# Fitting a nanobody to a HIRAN domain

The site on this HIRAN domain-containing protein poses a mixed chemical problem. Its strands and loops present aromatic and aliphatic side chains alongside lysines, aspartates and backbone polar groups. A binder has to cover the greasy surface while leaving each charge and polar group with either a partner or access to water.

The target sequence: MKAFITITRLKFHFGSKPFGVGQKVKLVKEPDNEYDSEAIKAELPGLGCAGYVANSPHTVLGDCISAGRLYDKIGDSATVKVVYVLDNAVVCKVKIAEKEKMCGQCIE

The starting binder, a nanobody (VHH): QVQLQESGGGLVQAGGSLRLSCAASGSSLSDLAVGWYRQAPGKQREFVAISFEDLTLYAGSVKGRFTISRDNAKNTVYLQMNSLEPEDTAVYYCNVQEGIAQYWGQGTQVTVSA

Modelled complex:
Amino acid sequence: MKAFITITRLKFHFGSKPFGVGQKVKLVKEPDNEYDSEAIKAELPGLGCAGYVANSPHTVLGDCISAGRLYDKIGDSATVKVVYVLDNAVVCKVKIAEKEKMCGQCIE
Amino acid sequence: QVQLQESGGGLVQAGGSLRLSCAASGSSLSDLAVGWYRQAPGKQREFVAISFEDLTLYAGSVKGRFTISRDNAKNTVYLQMNSLEPEDTAVYYCNVQEGIAQYWGQGTQVTVSA
Repeated sequence: MKAFITITRLKFHFGSKPFGVGQKVKLVKEPDNEYDSEAIKAELPGLGCAGYVANSPHTVLGDCISAGRLYDKIGDSATVKVVYVLDNAVVCKVKIAEKEKMCGQCIE
Repeated sequence: QVQLQESGGGLVQAGGSLRLSCAASGSSLSDLAVGWYRQAPGKQREFVAISFEDLTLYAGSVKGRFTISRDNAKNTVYLQMNSLEPEDTAVYYCNVQEGIAQYWGQGTQVTVSA
């Protein structure tokens, strides 16, 4: 299954200019974030944190899913791809494994 | 390398409809994200709609009134604009992104009179 997310807070980091379509972005959970326990930062290679996955109805664009809805569908980190760069946000594609078959059959 | 040509703008009364077209040459749009933007006089440009695969995104001010669609056979993206308001008056631009490259059309004027 694929889903889309919105990367925001760009102006507090490097703006939108370092993002390009097809670029890999690393998502890293921040459970210690003092403002949002569902915070997921977005990191660019060589730059570090470049924004956050949007987690409010005010910042999530259209049919993108929020950080809260993504949180339990990824591990502590994940790699996503940029699909569109806006002036103040970046849209990324996320592949989510929601198939009915579970790896739990591999454990006693 | 991608060339974009918008068309379909014009003068329309409030409550009316227009369909904008963005025809592409030099590359197929079927695998690319396409966006519509607009810029009113004295304002910053703003995103209107984005289409990529099964994703569509709309600005809140146009959601429910505007619809983005594609015709891959014509290598063209459309913006159907319904229930137009004077505040929709702007130059509308098509935008396509490939890597760090961005391609823009020259724009088409939409004017909505009261």

None of these binders has been made or tested, so every structure and binding effect is a prediction. Numbering is sequential along each chain and follows no antibody scheme. Target residues are labelled as such, and all others belong to the binder.

At the start, Ala33, Tyr37, Ile50 and Gln97 surround target Tyr84, while Gly35 and Asn95 form hydrogen bonds with it. Gln97 and Gly99 hydrogen-bond to the backbone of target Val85 and Val21, respectively. In CDR2, Phe52, Leu55 and Leu57 cover mostly nonpolar surface, and Glu53 pairs with target Lys2 and Lys93. From the framework, Phe47 meets target Leu86, and Arg45 forms a salt bridge with target Asp87.

## Step 1: Leu55Ile

In the prediction, the Leu55Ile variant looks like neither a better nor a worse binder than the starting design. Isoleucine keeps this CDR2 position against target Phe4 and also reaches target Lys93, while Glu53 gains a salt bridge with target Lys81. The added contacts bring no evident benefit, and leucine stays.

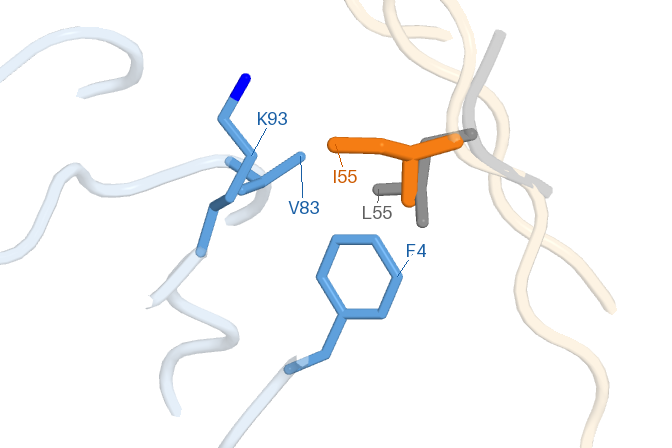
Leu55Ile near target Phe4, Val83 and Lys93, with the old binder laid onto the new pose, the old side chain gray, the new one orange and target residues blue. Throughout, dashed lines are the polar contacts of just the one model drawn; the text goes by what most predictions agree on, which may be fewer bonds.

## Step 2: Gly35Leu + Asp54Lys + Asn95His

The modelled grip of the Gly35Leu + Asp54Lys + Asn95His variant loosens greatly. Beforehand, Gly35 in CDR1 and Asn95 in CDR3 hydrogen-bond to target Tyr84, and Asp54 in CDR2 grazes target Lys2 and Phe4. The variant cannot be placed reliably. Crowding at the tyrosine and repulsion between lysines are both plausible, but this step cannot separate them.

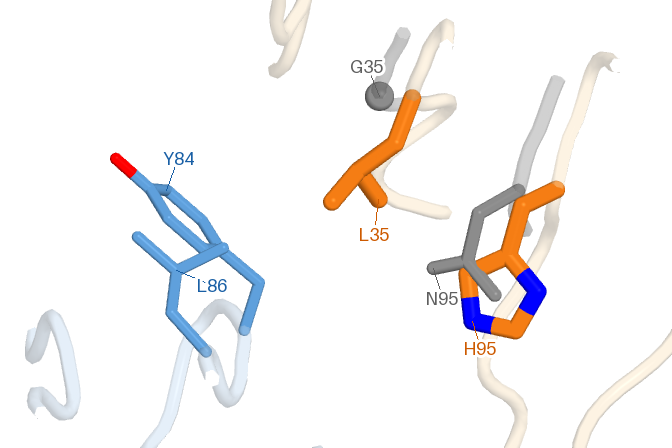
Asn95His and Gly35Leu with target Tyr84 and Leu86.

## Step 3: Gln97Trp

The Gln97Trp variant is predicted to bind far less avidly than the starting design. Tryptophan still lies against target Val21, Tyr84 and Val85, but the hydrogen bond from this CDR3 position to the backbone of target Val85 disappears. A larger nonpolar surface seems a poor exchange for a well-placed amide.

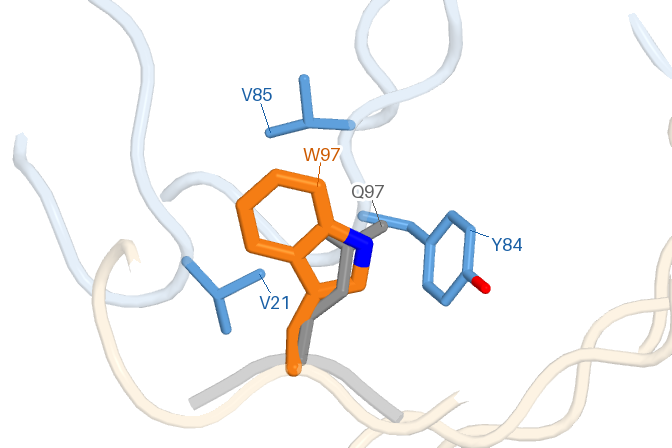
Gln97Trp with target Val21, Tyr84 and Val85.

## Step 4: Gly35Phe

In the Gly35Phe variant, the binder's computed hold on the target is much weaker. Glycine's backbone hydrogen bond to target Tyr84 gives way to a complex with no dependable arrangement. Glycine has only a hydrogen for a side chain, so a phenyl ring here may take space that the tyrosine needs.

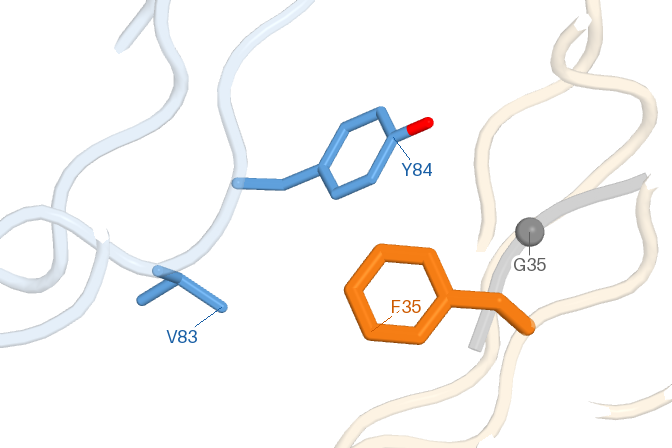
Gly35Phe with target Val83 and Tyr84.

## Step 5: Ala33Tyr

The mutation Ala33Tyr is made in CDR1, and the predicted outcome for binding is a steep decline. Alanine touches only target Tyr84, whereas tyrosine also reaches target Val21 and Val83. These contacts do not explain the loss, although the ring may strain a close fit. Touching more residues need not mean fitting better.

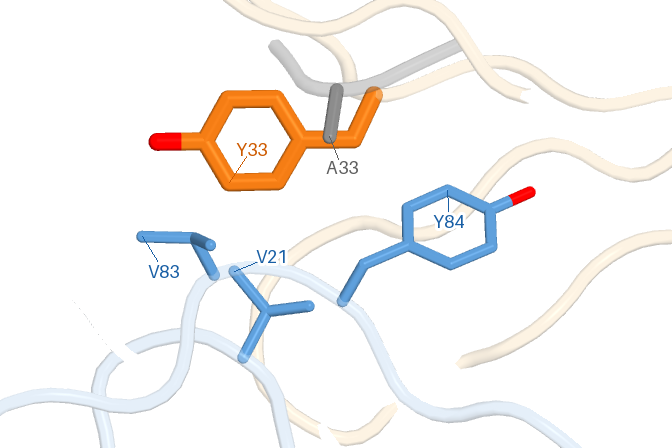
Ala33Tyr with target Val21, Val83 and Tyr84.

## Step 6: Gly35Arg

Predicted affinity after Gly35Arg stands far below that of the starting design. Where glycine bonds to target Tyr84 through its backbone, arginine leaves the binding geometry uncertain. Its flexibility offers no rescue, perhaps because it still brings bulk, along with a charge that is costly to bury.

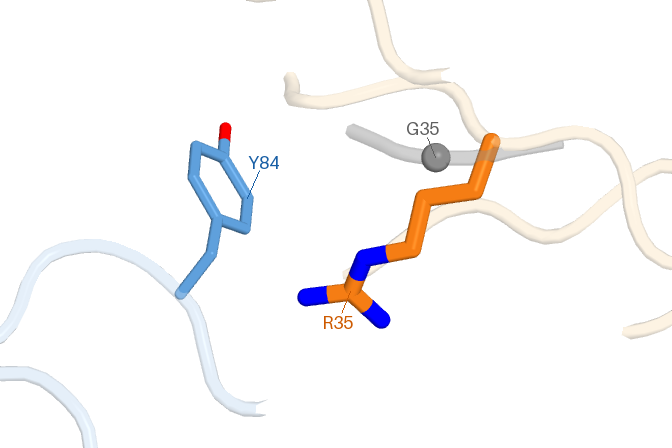
Gly35Arg with target Tyr84.

## Step 7: Leu32Glu

The modelled Leu32Glu variant looks like a better binder than the starting design. Neither side chain at this CDR1 position makes lasting contact with the target. Elsewhere, Ala33 gains contact with target Val83 and Asp54 forms a salt bridge with target Lys2, while Arg45 loses its bridge to target Asp87.

The benefit is presumably indirect, perhaps a shift in the loop when a greasy residue becomes one that favors water. Leu32Glu is carried forward as the best design so far.

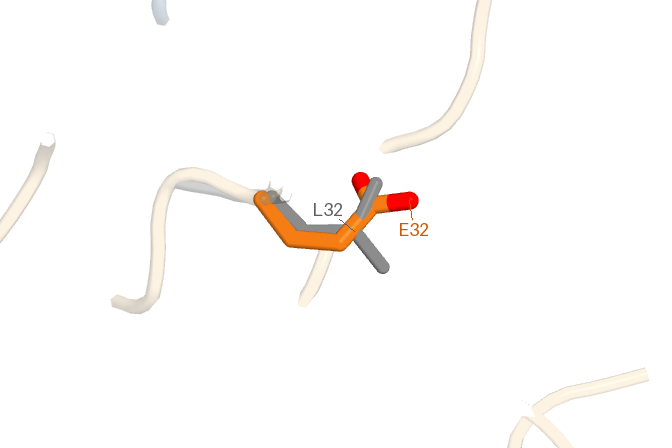
Leu32Glu, with no target residue near enough to draw.

## Step 8: Phe52Val

The predicted grip of the Phe52Val variant neither tightens nor loosens. In the best design so far, this CDR2 ring spans target Phe4 and Val83, but valine reaches only the latter. Ala33 loses target Val83 and Ile50 loses target Leu86, while Glu53 settles against target Lys93. The ring appears dispensable, but with nothing gained, phenylalanine stays.

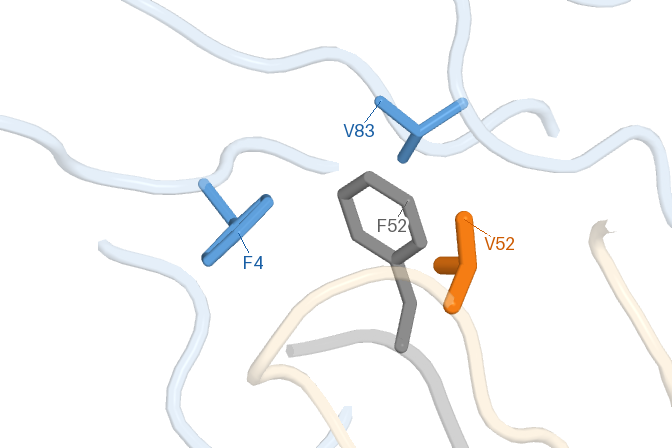
Phe52Val with target Phe4 and Val83.

## Step 9: Asp54Tyr

The Asp54Tyr variant is expected to bind much less avidly than the best design so far. The mutation removes the carboxylate paired with target Lys2, and no trustworthy complex emerges. A bulky neutral ring probably suits this spot beside a lysine less well than a short acid does.

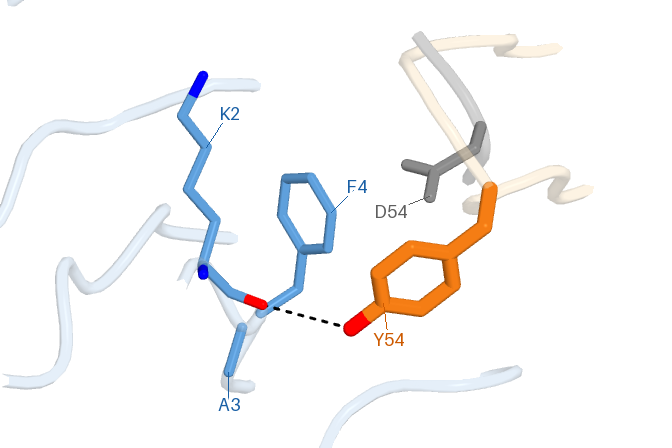
Asp54Tyr with target Lys2, Ala3 and Phe4.

## Step 10: Gly35Glu

In the Gly35Glu variant, the modelled hold on the target is far weaker. Gly35 only brushes target Tyr84 in the best design so far, yet with glutamate the binder has no clear placement. Acidic, basic and aromatic replacements have all fared badly, which points to size more than charge.

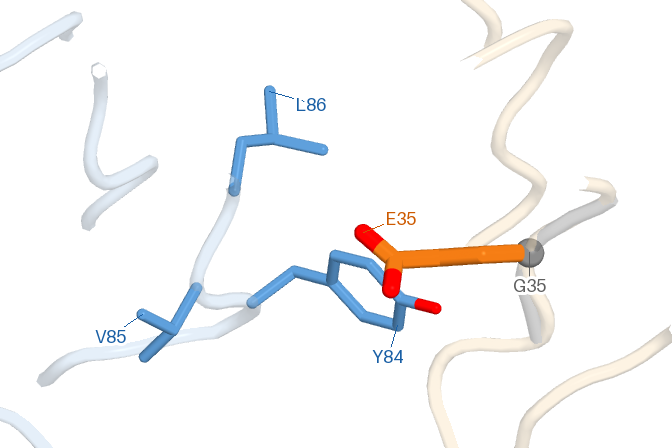
Gly35Glu, laid onto the earlier design's pose, with target Tyr84, Val85 and Leu86.

## Step 11: Leu55Arg

The binder receives Leu55Arg, and the computed outcome for binding is essentially no change. Arginine rests on target Phe4 as leucine does, plausibly using its hydrocarbon stem. Arg45 regains target Asp87 and Phe52 adds target Tyr84 and Val91, but Ala33 loses target Val83 and Tyr37 loses target Tyr84. These shifts may cancel out, and leucine is retained.

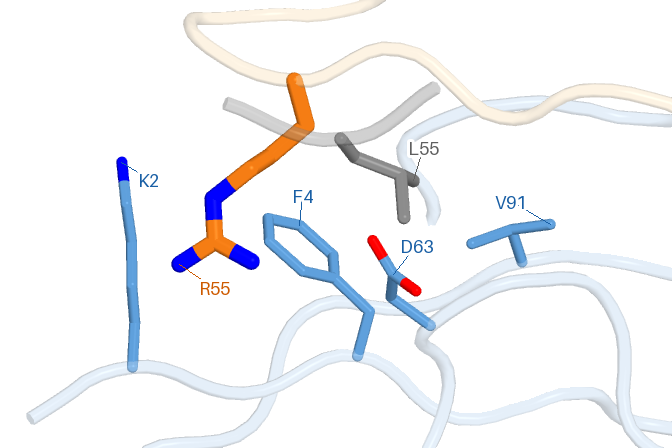
Leu55Arg with target Lys2, Phe4, Asp63 and Val91.

## Step 12: Gly35Leu

Computed affinity after Gly35Leu falls far below that of the best design so far. Glycine's light touch on target Tyr84 is replaced by an unresolved interface. Separated from its companions in step 2, leucine is damaging by itself, again suggesting a lack of room. That does not show the other two mutations to be harmless.

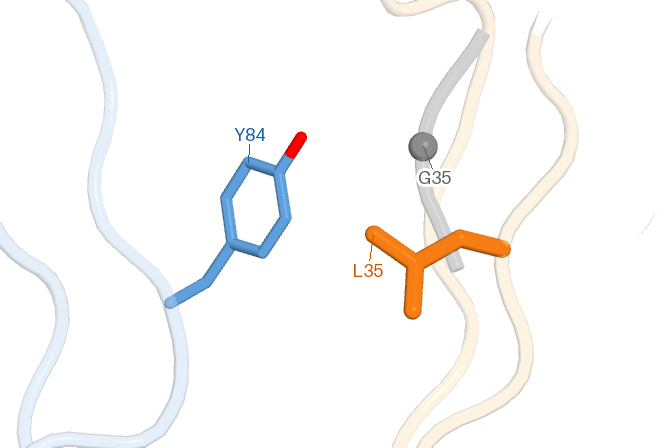
Gly35Leu with target Tyr84.

## Step 13: Phe52Met

In the prediction, the Phe52Met variant looks like a worse binder than the best design so far. Methionine keeps target Val83 but lets go of target Phe4. Ala33 loses target Val83, while Arg45 pairs with target Asp87 and Phe47 reaches target Leu61.

Valine also gives up target Phe4, without penalty, so that loss alone is no explanation. The cost of ordering methionine's flexible chain may contribute.

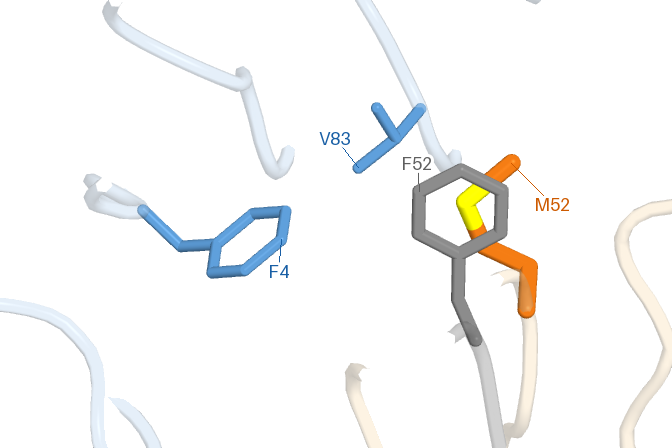
Phe52Met with target Phe4 and Val83.

## Step 14: Val34Ile + Ile50Thr + Leu57Arg

The predicted grip of the Val34Ile + Ile50Thr + Leu57Arg variant loosens sharply. Before mutation, Val34 in CDR1 skims target Tyr84. In CDR2, Ile50 covers target Tyr84 and Leu86, and Leu57 meets target Leu61 and Gly62. The new contacts are too uncertain to describe. Making two hydrophobic contact residues polar could be costly, but no single mutation can be blamed.

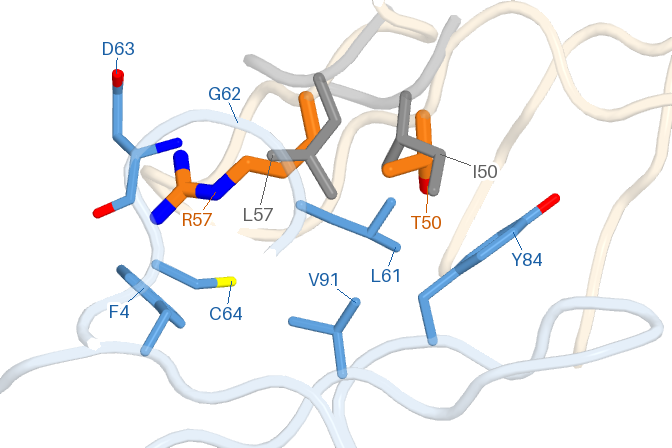
Leu57Arg and Ile50Thr with target residues including Leu61, Gly62, Tyr84 and Val91.

## Step 15: Gln97Asn

The Gln97Asn variant is expected to bind far less avidly than the best design so far. Glutamine lies along target Val21, Tyr84 and Val85 and hydrogen-bonds to the backbone of the last, whereas asparagine yields no convincing complex. It offers the same amide on a chain one methylene shorter, so reach may matter as much as chemistry.

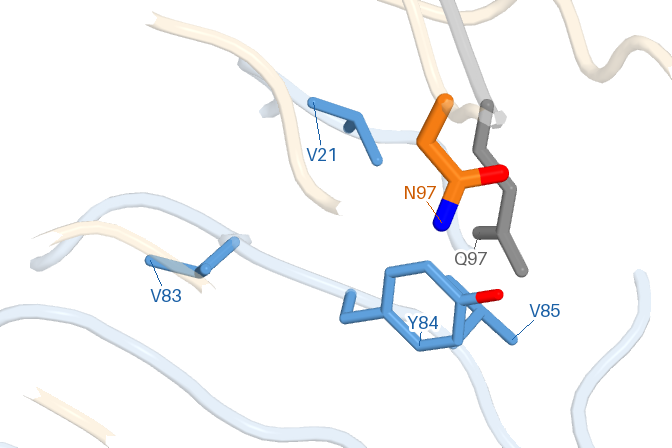
Gln97Asn, laid onto the earlier design's pose, with target Val21, Val83, Tyr84 and Val85.

## Step 16: Leu29Ile + Phe52Tyr + Thr56Arg

In the Leu29Ile + Phe52Tyr + Thr56Arg variant, the binder's predicted hold is stronger. Tyrosine preserves the ring's contacts with target Phe4 and Val83. Position 29 in CDR1 and position 56 in CDR2 have no persistent target partner before or after.

The contacts leave the gain unexplained, and no one mutation can take the credit. All three join Leu32Glu in the best design so far.

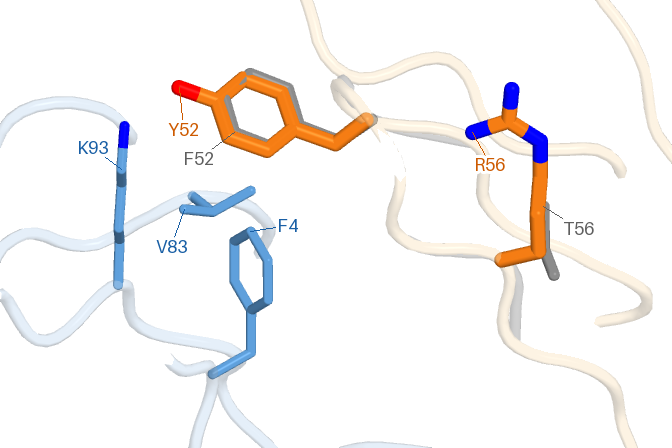
Phe52Tyr and Thr56Arg with target Phe4, Val83 and Lys93.

## Step 17: Leu57Ile

The mutation Leu57Ile is made in CDR2, and the modelled outcome for binding is an improvement. Leucine touches target Leu61, Gly62 and Val91. Isoleucine keeps the two hydrophobic partners and drops the glycine, while Leu55 gains contact with target Asp63. Branching closer to the backbone may fit this patch better without sacrificing nonpolar character. Leu57Ile is carried forward.

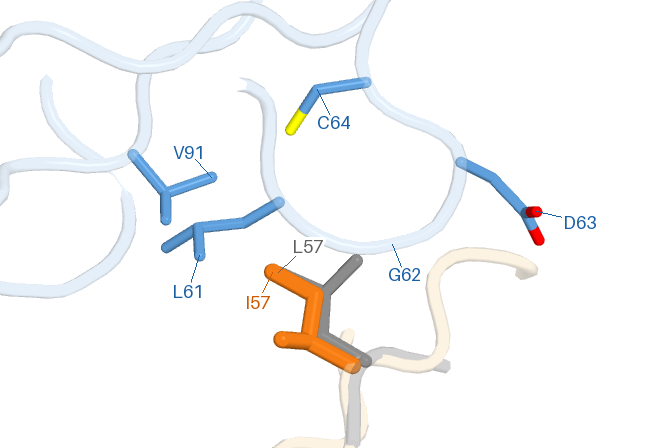
Leu57Ile with target Leu61, Gly62, Asp63, Cys64 and Val91.

## Step 18: Gln97Leu

Predicted affinity after Gln97Leu stands below that of the best design so far. Leucine retains target Tyr84 and Val85 and adds target Val21, but its side chain cannot hydrogen-bond to the backbone of target Val85. As with tryptophan, nonpolar contact apparently fails to repay the lost bond.

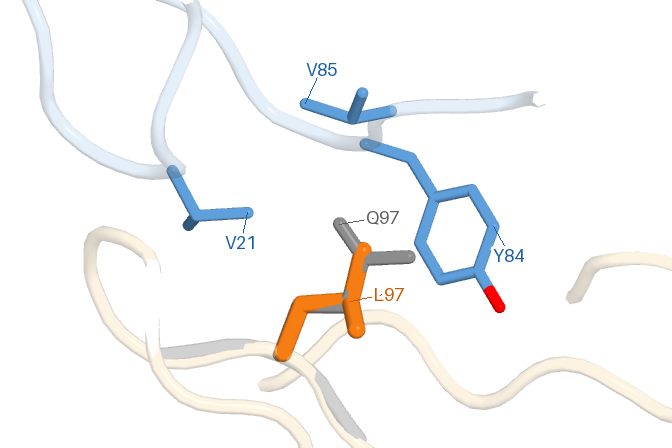
Gln97Leu with target Val21, Tyr84 and Val85.

## Step 19: Ile100Phe

The modelled Ile100Phe variant looks no better and no worse as a binder than the best design so far. Isoleucine in CDR3 scarcely reaches target Phe19 and Gly20, whereas phenylalanine spreads over target Pro18, Phe19, Gly20 and Gln23. The contacts do not reveal why the wider footprint earns nothing, and isoleucine stays.

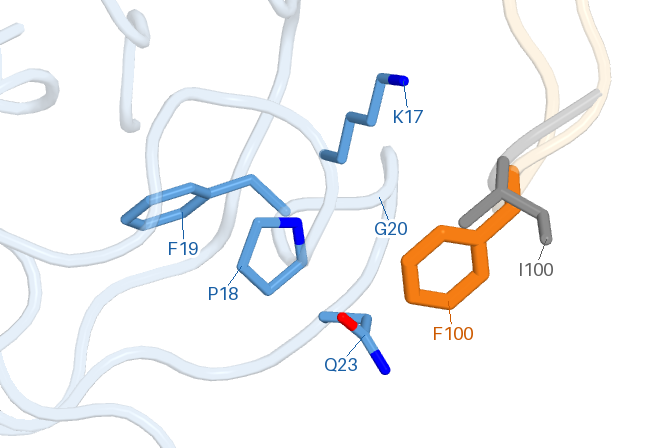
Ile100Phe with target Lys17, Pro18, Phe19, Gly20 and Gln23.

## The resulting design

The best design overall carries Leu29Ile + Leu32Glu + Phe52Tyr + Thr56Arg + Leu57Ile. It is predicted to bind far better than the starting nanobody, and its interface is modelled with confidence.

Its sequence: QVQLQESGGGLVQAGGSLRLSCAASGSSISDEAVGWYRQAPGKQREFVAISYEDLRIYAGSVKGRFTISRDNAKNTVYLQMNSLEPEDTAVYYCNVQEGIAQYWGQGTQVTVSA

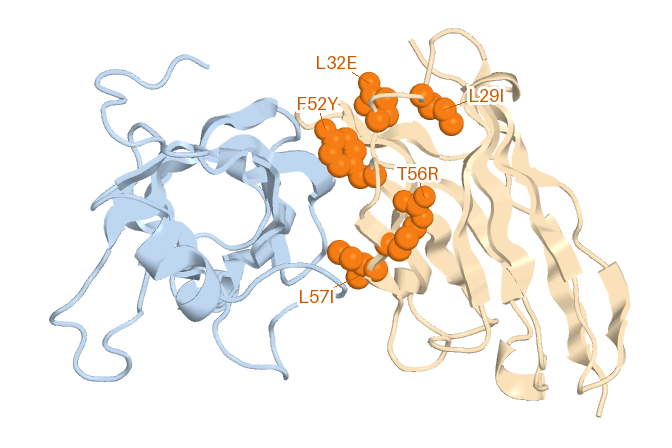
The whole final complex, with the target pale blue, the binder pale orange and side chains that differ from the start as orange spheres.

## What this target wants from a binder

The predictions favor a close enclosure of target Tyr84 by Ala33, Tyr37, Ile50 and Gln97, with a hydrogen bond from Asn95. Position 33 does better as alanine than as tyrosine, and position 35 is best left as glycine, since every replacement tried costs heavily. Position 97 favors glutamine, whose amide reaches the backbone of target Val85. Nearby, Gly99 bonds to the backbone of target Val21, and Phe47 and Ile50 cover target Leu86.

In CDR2, the favored design places the acids Glu53 and Asp54 against target Lys2, with Glu53 also reaching target Lys93. Tyr52 spans target Phe4 and Val83, though a ring there appears optional. Isoleucine is preferred to leucine at position 57, against target Leu61 and Val91. Positions 55 and 100 tolerate the replacements tried without benefiting from them.

The predictions argue against adding bulk around target Tyr84, shortening Gln97 or removing its amide, putting methionine at position 52, and trading Asp54 for a neutral ring. They favor preserving the central contacts while making conservative changes around them and exploring positions outside the interface, as with Glu32.